An arginine on a loop of our target, a KOW domain-containing protein from a marine sediment metagenome, sat ringed by antibody side chains. Both the structures and the binding outcomes here came from computation, with nothing measured.

The target: MLEIAPASEFKLRPGMLVLGKVNHTQVPGKISRITRGEVVVDFSGTGYGFTKAMRRRNLQVVLTRKARII

The starting antibody Fv: VH: EVQLVESGPGLVQPSQSLSITCTVSGFSLTNYHIHWVRQSPGKGLEWLGVIDTDGDTDYNAAFISRLSITKDNSKSQVFFKMNSLQPNDTAVYYCDRFDPQRDDEVYWGQGTLVTVSA VL: DVLMTQSPLSLPVSLGDQASISCRSSQTFLEDDGSISLEWYLQKPGQSPKLLIYKLSNRKYGVPDRFSGSGSGTDFTLKISRVEAEDLGVYYCFQADDETFTFGGGTKLEIK

A model of the two together, with the target as the first chain:
Amino acid sequence: MLEIAPASEFKLRPGMLVLGKVNHTQVPGKISRITRGEVVVDFSGTGYGFTKAMRRRNLQVVLTRKARII
Amino acid sequence: EVQLVESGPGLVQPSQSLSITCTVSGFSLTNYHIHWVRQSPGKGLEWLGVIDTDGDTDYNAAFISRLSITKDNSKSQVFFKMNSLQPNDTAVYYCDRFDPQRDDEVYWGQGTLVTVSA
Amino acid sequence: DVLMTQSPLSLPVSLGDQASISCRSSQTFLEDDGSISLEWYLQKPGQSPKLLIYKLSNRKYGVPDRFSGSGSGTDFTLKISRVEAEDLGVYYCFQADDETFTFGGGTKLEIK
Repeated sequence: MLEIAPASEFKLRPGMLVLGKVNHTQVPGKISRITRGEVVVDFSGTGYGFTKAMRRRNLQVVLTRKARII
Repeated sequence: EVQLVESGPGLVQPSQSLSITCTVSGFSLTNYHIHWVRQSPGKGLEWLGVIDTDGDTDYNAAFISRLSITKDNSKSQVFFKMNSLQPNDTAVYYCDRFDPQRDDEVYWGQGTLVTVSA
Repeated sequence: DVLMTQSPLSLPVSLGDQASISCRSSQTFLEDDGSISLEWYLQKPGQSPKLLIYKLSNRKYGVPDRFSGSGSGTDFTLKISRVEAEDLGVYYCFQADDETFTFGGGTKLEIK
């Protein structure tokens, strides 16, 4: 069961699963790095095959039962 | 090859507006944010603002009332405008590209000197 | 807003000396994951600043291991174990987080 919430509600960490807003589309990815207040998200393995630095406002955290992993 | 080139007026009279164009090549403005920094004898390096891939901006609070950054992705150009210049705004103005995916590498332009006559 | 204060303003050295440059912030500036986005730049005359250290202590590729960055809280240090002529110039620290971006005032490393 997929539940999501705005990234602003979390302390973000590498390894967290997110949906990133890319070209008006929500794309699943994993946080790999945080630097200069930006969140680097790895979208590989979803057909997109790239990594992009994202602003928190363009991210939603994927919630699983106890979704605040890491 | 990643390259950024600033083009500005050189000399500006007091109270006039400054316009600088940053022309980029070797990458797309839809994939990287562009930051603006200036360097003056009085204050050294100062971060001025950023325009992100989506066109949203953040500005240094000291400059927000007179600074505007815009861009045209199709022309690979970022536009820097600052109003109400005074002599202490004399500086070298840079645009730079931050690359968080390559160990926080920063690619700087050569800079453009802007002199505000006394 | 975060203020960054560097000391000393000028650091005269002889070649081969150890040099130590201090940077102090007015408050902490942690990323969400607890990491510190603090950078050190060297600027030589007529050139753009060049990144030496990122994320507090990581040397950029090609930067000699005689450069080391360290610190915690609000106190940060760049050390050069053996100063060479190519190390002369102005050093800047830089802090960033999701709200603020601030350079220190600079430290000029120069020959005695």

Numbering runs sequentially along each chain. Antibody residues are marked heavy or light, and the rest are the target's. That arginine, Arg36, formed a salt bridge with light Glu39 and lay against heavy Phe98 and light Phe94, Ala96 and Phe101. Elsewhere, heavy-chain aspartates paired with Arg33, Arg55 and Arg57. Each round edited the parent, the best design so far.

In round one, with heavy F98E and light E31I/E39D/A96Y, the complex was predicted to form far less readily. All four positions had touched Arg36. Together the edits removed an aromatic ring, took away a hydrogen-bonding side chain, shortened an acid and enlarged an alanine. No reliable pose emerged, so we could not tell which mattered.

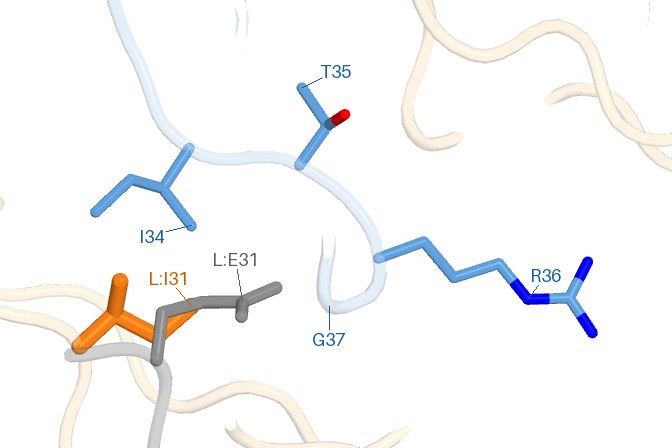
Light E31I by target Ile34, Thr35, Arg36 and Gly37, with the old side chain gray, the new one orange and the target's residues blue. In every panel, a dashed line is a polar contact in that particular model; the description keeps to bonds found in a majority of the models.

Round two made heavy D54S/D56E and light S35L/E39L, and predicted binding fell steeply. Heavy Asp54 had hydrogen-bonded to Asn58, heavy Asp56 had paired with Arg57, and light Glu39 with Arg36. Leucine cannot offset an arginine's charge, a plausible cost, but the model could not place this variant confidently either.

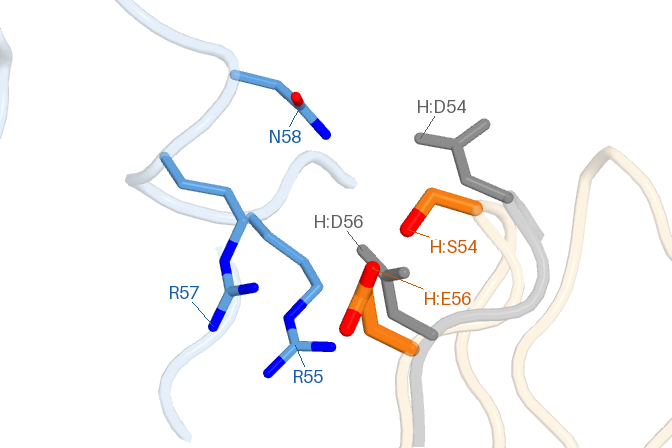
Heavy D54S/D56E, laid onto the parent's pose, near target Arg55, Arg57 and Asn58.

Heavy P100L, in round three, probably left the antibody binding more tightly. Like proline, the leucine in CDR-H3 made a backbone hydrogen bond to Arg33 and rested on Val40 and Ala53, but it also reached Thr51 and Lys52. Broader nonpolar coverage of these strands seemingly outweighed losing the salt bridge from heavy Asp104 to Arg33. This became the parent.

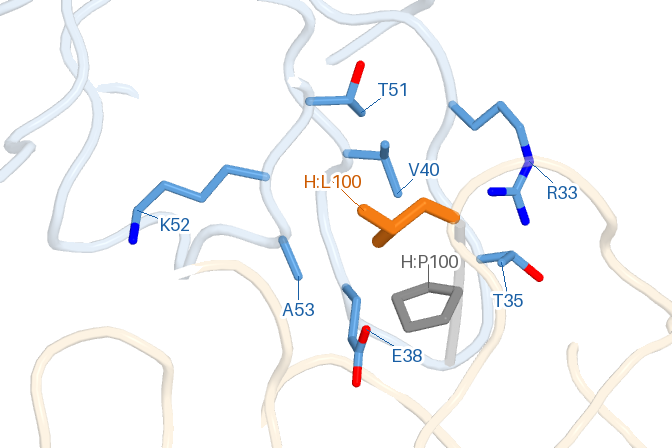
Heavy P100L among target Arg33, Val40, Thr51, Lys52 and Ala53.

With heavy H33I in round four, the modelled complex formed more readily. Histidine in CDR-H1 had touched Glu38, Ala53, Met54 and Arg55, while isoleucine touched just the first two. Heavy Asn31 gained a hydrogen bond to Lys52, so perhaps an aliphatic side chain let the loop settle better than a ring did. The edit was kept.

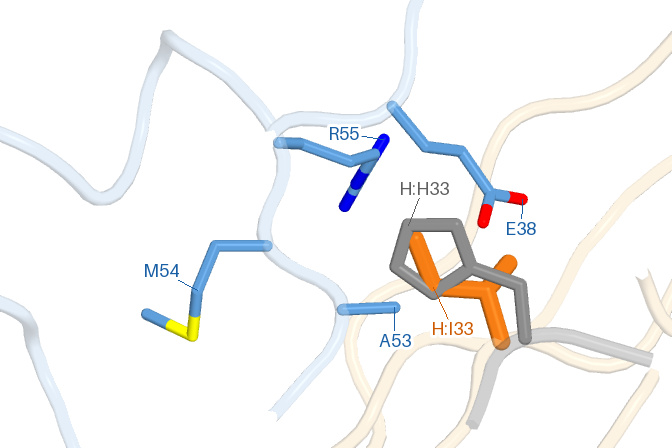
Heavy H33I beside target Glu38, Ala53, Met54 and Arg55.

Round five brought heavy D103E and light E31D/G34D/F101Y, and computed binding went up. Heavy Glu103 gave up a salt bridge to Arg33 and lay against Thr35. In CDR-L1, light Asp31 paired with Lys11, and light Asp34 with Lys11 and Arg13, where glycine had made no lasting contact. Light Tyr101 hydrogen-bonded to the Arg36 backbone. Acids plausibly suited that basic loop, though no edit could be credited alone. All four were carried forward.

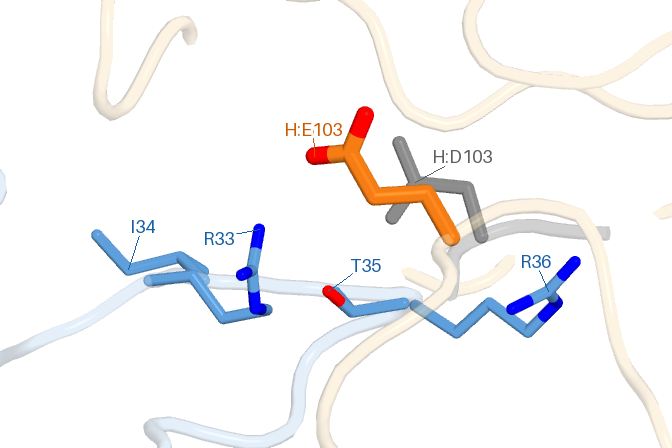
Heavy D103E near target Arg33, Ile34, Thr35 and Arg36.

Round six's heavy I33F/L100P/Q101N/E103D was expected to leave binding much looser. Heavy Pro100 lost Thr51 and Ala53, heavy Asn101 lost a backbone hydrogen bond to Arg33, and heavy Thr30 and Asn31 let go of Lys52. Heavy Phe33 added contact with Met54 and heavy Asp103 regained Arg33, apparently without compensating.

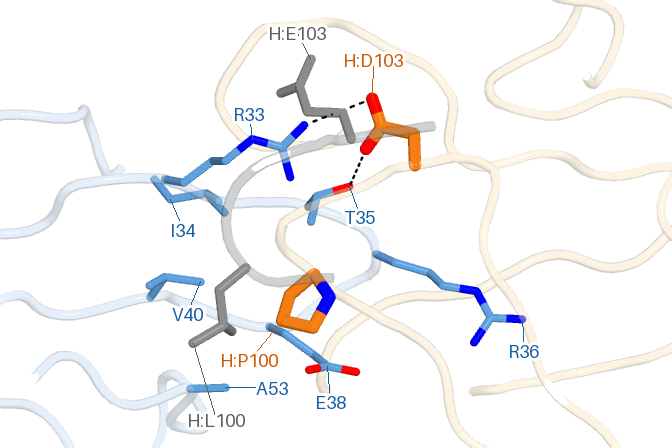
Heavy L100P/E103D by target Arg33, Thr35, Val40 and Ala53.

Given heavy T30I in round seven, the complex was predicted to form about as readily. This position held Lys52 through its backbone, which isoleucine did equally well, so the side chain seemed to matter little. The parent stayed.

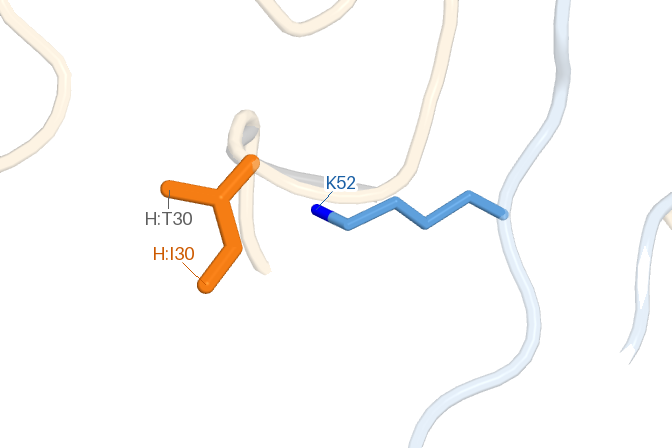
Heavy T30I next to target Lys52.

Round eight made heavy I33L, and modelled binding stayed put. Both isomers lay against Glu38, Ala53 and Arg55, suggesting that either aliphatic shape fitted. Light Asp98 lost its salt bridge to Arg56 without evident cost. We kept isoleucine.

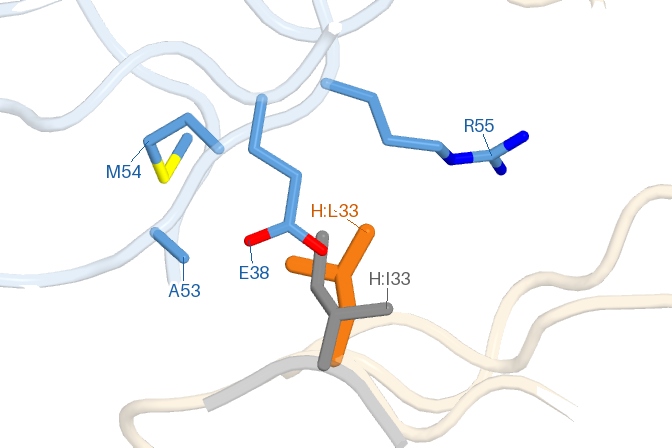
Heavy I33L against target Glu38, Ala53, Met54 and Arg55.

Heavy D104K, in round nine, probably left the antibody binding less tightly. Aspartate had only grazed Arg36. Lysine made a backbone hydrogen bond to it, but heavy Glu103 lost its own, and heavy Leu100 slipped off Thr51. A positive charge may have been unwelcome beside the arginine.

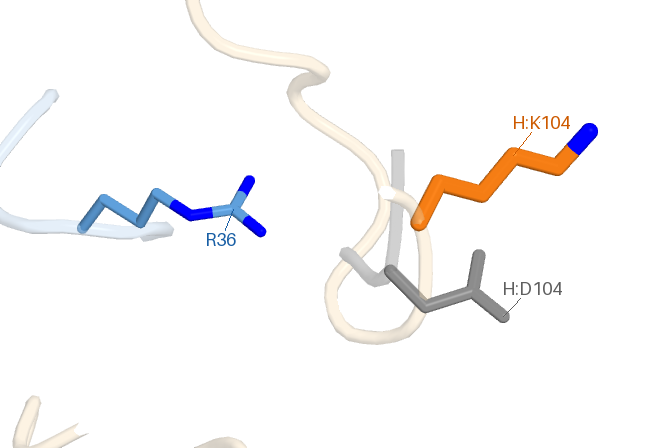
Heavy D104K near target Arg36.

With heavy N31T in round ten, the computed complex formed about as readily as the parent's. Threonine lost asparagine's contacts with Lys52 but kept the backbone hydrogen bond to Ala53, so those Lys52 contacts looked dispensable on their own. The edit was not adopted.

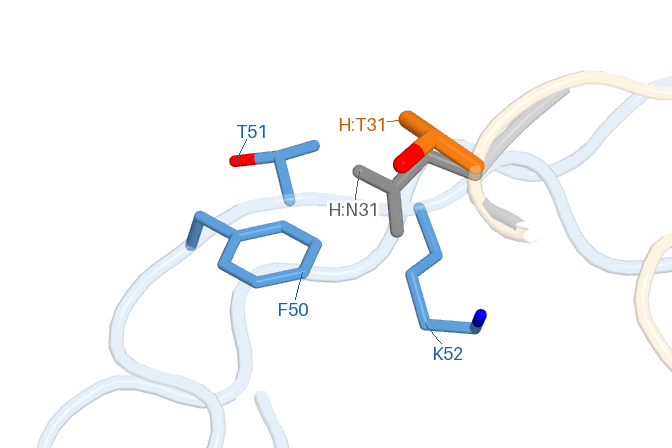
Heavy N31T by target Phe50, Thr51 and Lys52.

Round eleven combined heavy N31R/D104F with light D31M/D98N, and predicted binding dropped sharply. Heavy Arg31 left Lys52 for Phe50, and heavy Phe104 made a backbone hydrogen bond to Arg36. Light Met31 lost the salt bridge to Lys11, and light Asn98 reduced the one with Arg56 to a hydrogen bond. Removing three acids and adding an arginine probably suited this basic surface poorly.

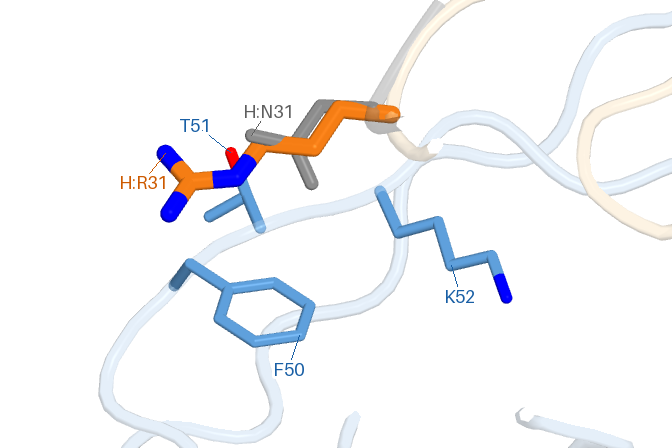
Heavy N31R beside target Phe50, Thr51 and Lys52.

In round twelve, heavy L100P/E103D/D104L with light Y101F likely left binding far weaker. Proline again abandoned Thr51 and Ala53. Heavy Asp103 and light Phe101 made no lasting contact, so both positions lost their hydrogen bonds to Arg36, while heavy Leu104 merely brushed Arg33 and Thr35. The blame could not be divided.

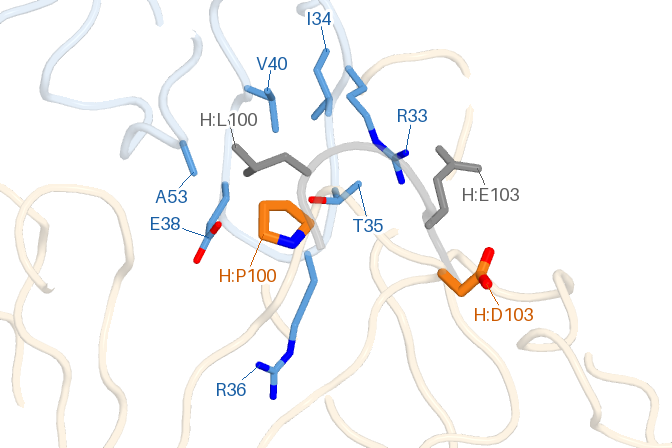
Heavy L100P/E103D among target Arg33, Thr35, Arg36, Val40 and Ala53.

With light E39M in round thirteen, the complex was predicted to form much less readily. Glutamate had both lain against Arg36 and paired with its charge. Methionine offers similar length without charge, and no dependable pose remained. This single edit suggested that the salt bridge anchored the interface. Rounds one and two agreed, and hinted that aspartate might be too short.

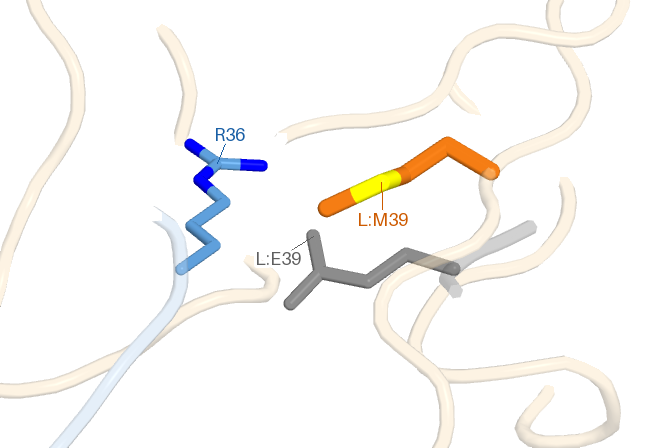
Light E39M next to target Arg36.

Round fourteen made heavy L100Q, and computed binding went down. Glutamine kept the Arg33 backbone bond and the Val40 contact, and hydrogen-bonded to Thr51, but lost Ala53. Taken with proline, this suggested that the patch preferred a side chain both long enough to cover it and nonpolar.

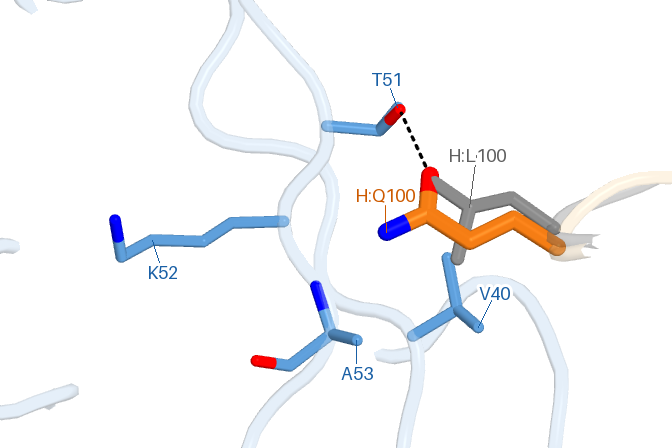
Heavy L100Q over target Val40, Thr51, Lys52 and Ala53.

Round fifteen's heavy D58Y/F98Y and light A96S/Y101N probably left the antibody binding far less tightly. Heavy Tyr58 traded salt bridges with Arg55 and Arg57 for simple contact with Arg55, while heavy Tyr98 still touched Arg36 and Glu38. Light Ser96 lost a backbone hydrogen bond to Gly37, and light Asn101 no longer reached Arg36. Any of these might have contributed.

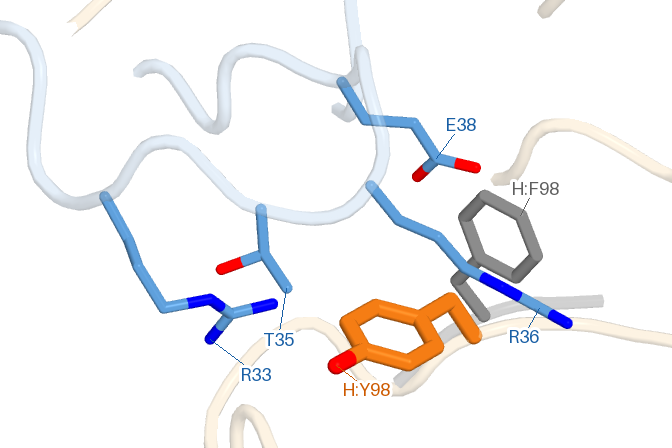
Heavy F98Y near target Arg33, Thr35, Arg36 and Glu38.

With heavy D58T in round sixteen, the modelled complex formed about as readily. Threonine replaced the salt bridges to Arg55 and Arg57 with a hydrogen bond to Arg55, and light Glu99 picked up a salt bridge there, perhaps compensating. Losing this charge alone therefore seemed unlikely to explain round fifteen. The parent remained.

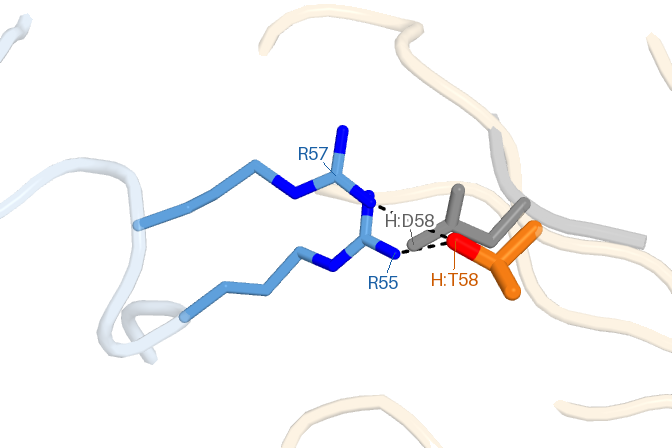
Heavy D58T facing target Arg55 and Arg57.

The best design was thus round five's, carrying heavy H33I/P100L/D103E and light E31D/G34D/F101Y. It was predicted to bind far better than the start, with moderate confidence in its modelled interface.

Its sequence: VH: EVQLVESGPGLVQPSQSLSITCTVSGFSLTNYIIHWVRQSPGKGLEWLGVIDTDGDTDYNAAFISRLSITKDNSKSQVFFKMNSLQPNDTAVYYCDRFDLQREDEVYWGQGTLVTVSA VL: DVLMTQSPLSLPVSLGDQASISCRSSQTFLDDDDSISLEWYLQKPGQSPKLLIYKLSNRKYGVPDRFSGSGSGTDFTLKISRVEAEDLGVYYCFQADDETYTFGGGTKLEIK

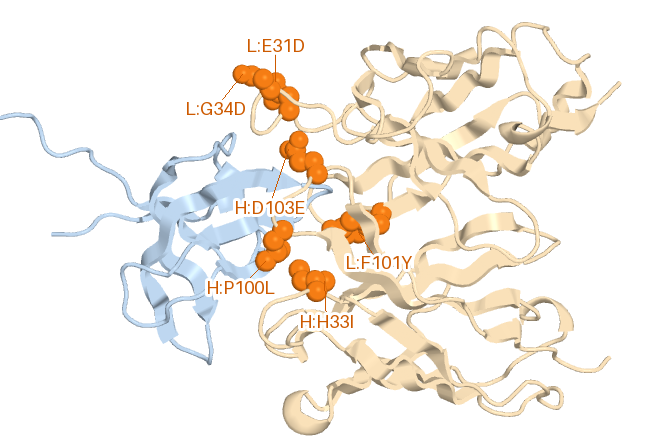
The whole final complex, with the target pale blue, the antibody pale orange and side chains that differ from the start as orange spheres.

So what did this target want? The predictions favored, most clearly, glutamate at light 39 against Arg36, leucine at heavy 100 across Val40, Thr51 and Ala53, and isoleucine or leucine at heavy 33 beside Glu38. As a group, they also favored aspartates at light 31 and 34 facing Lys11 and Arg13, with heavy Glu103 and light Tyr101 hydrogen-bonding to Arg36. Heavy 30, 31 and 58 each tolerated the single substitution tried. The predictions argued against uncharged side chains at light 39, proline or glutamine at heavy 100, lysine at heavy 104, and stripping several acids at once from an antibody facing so basic a surface.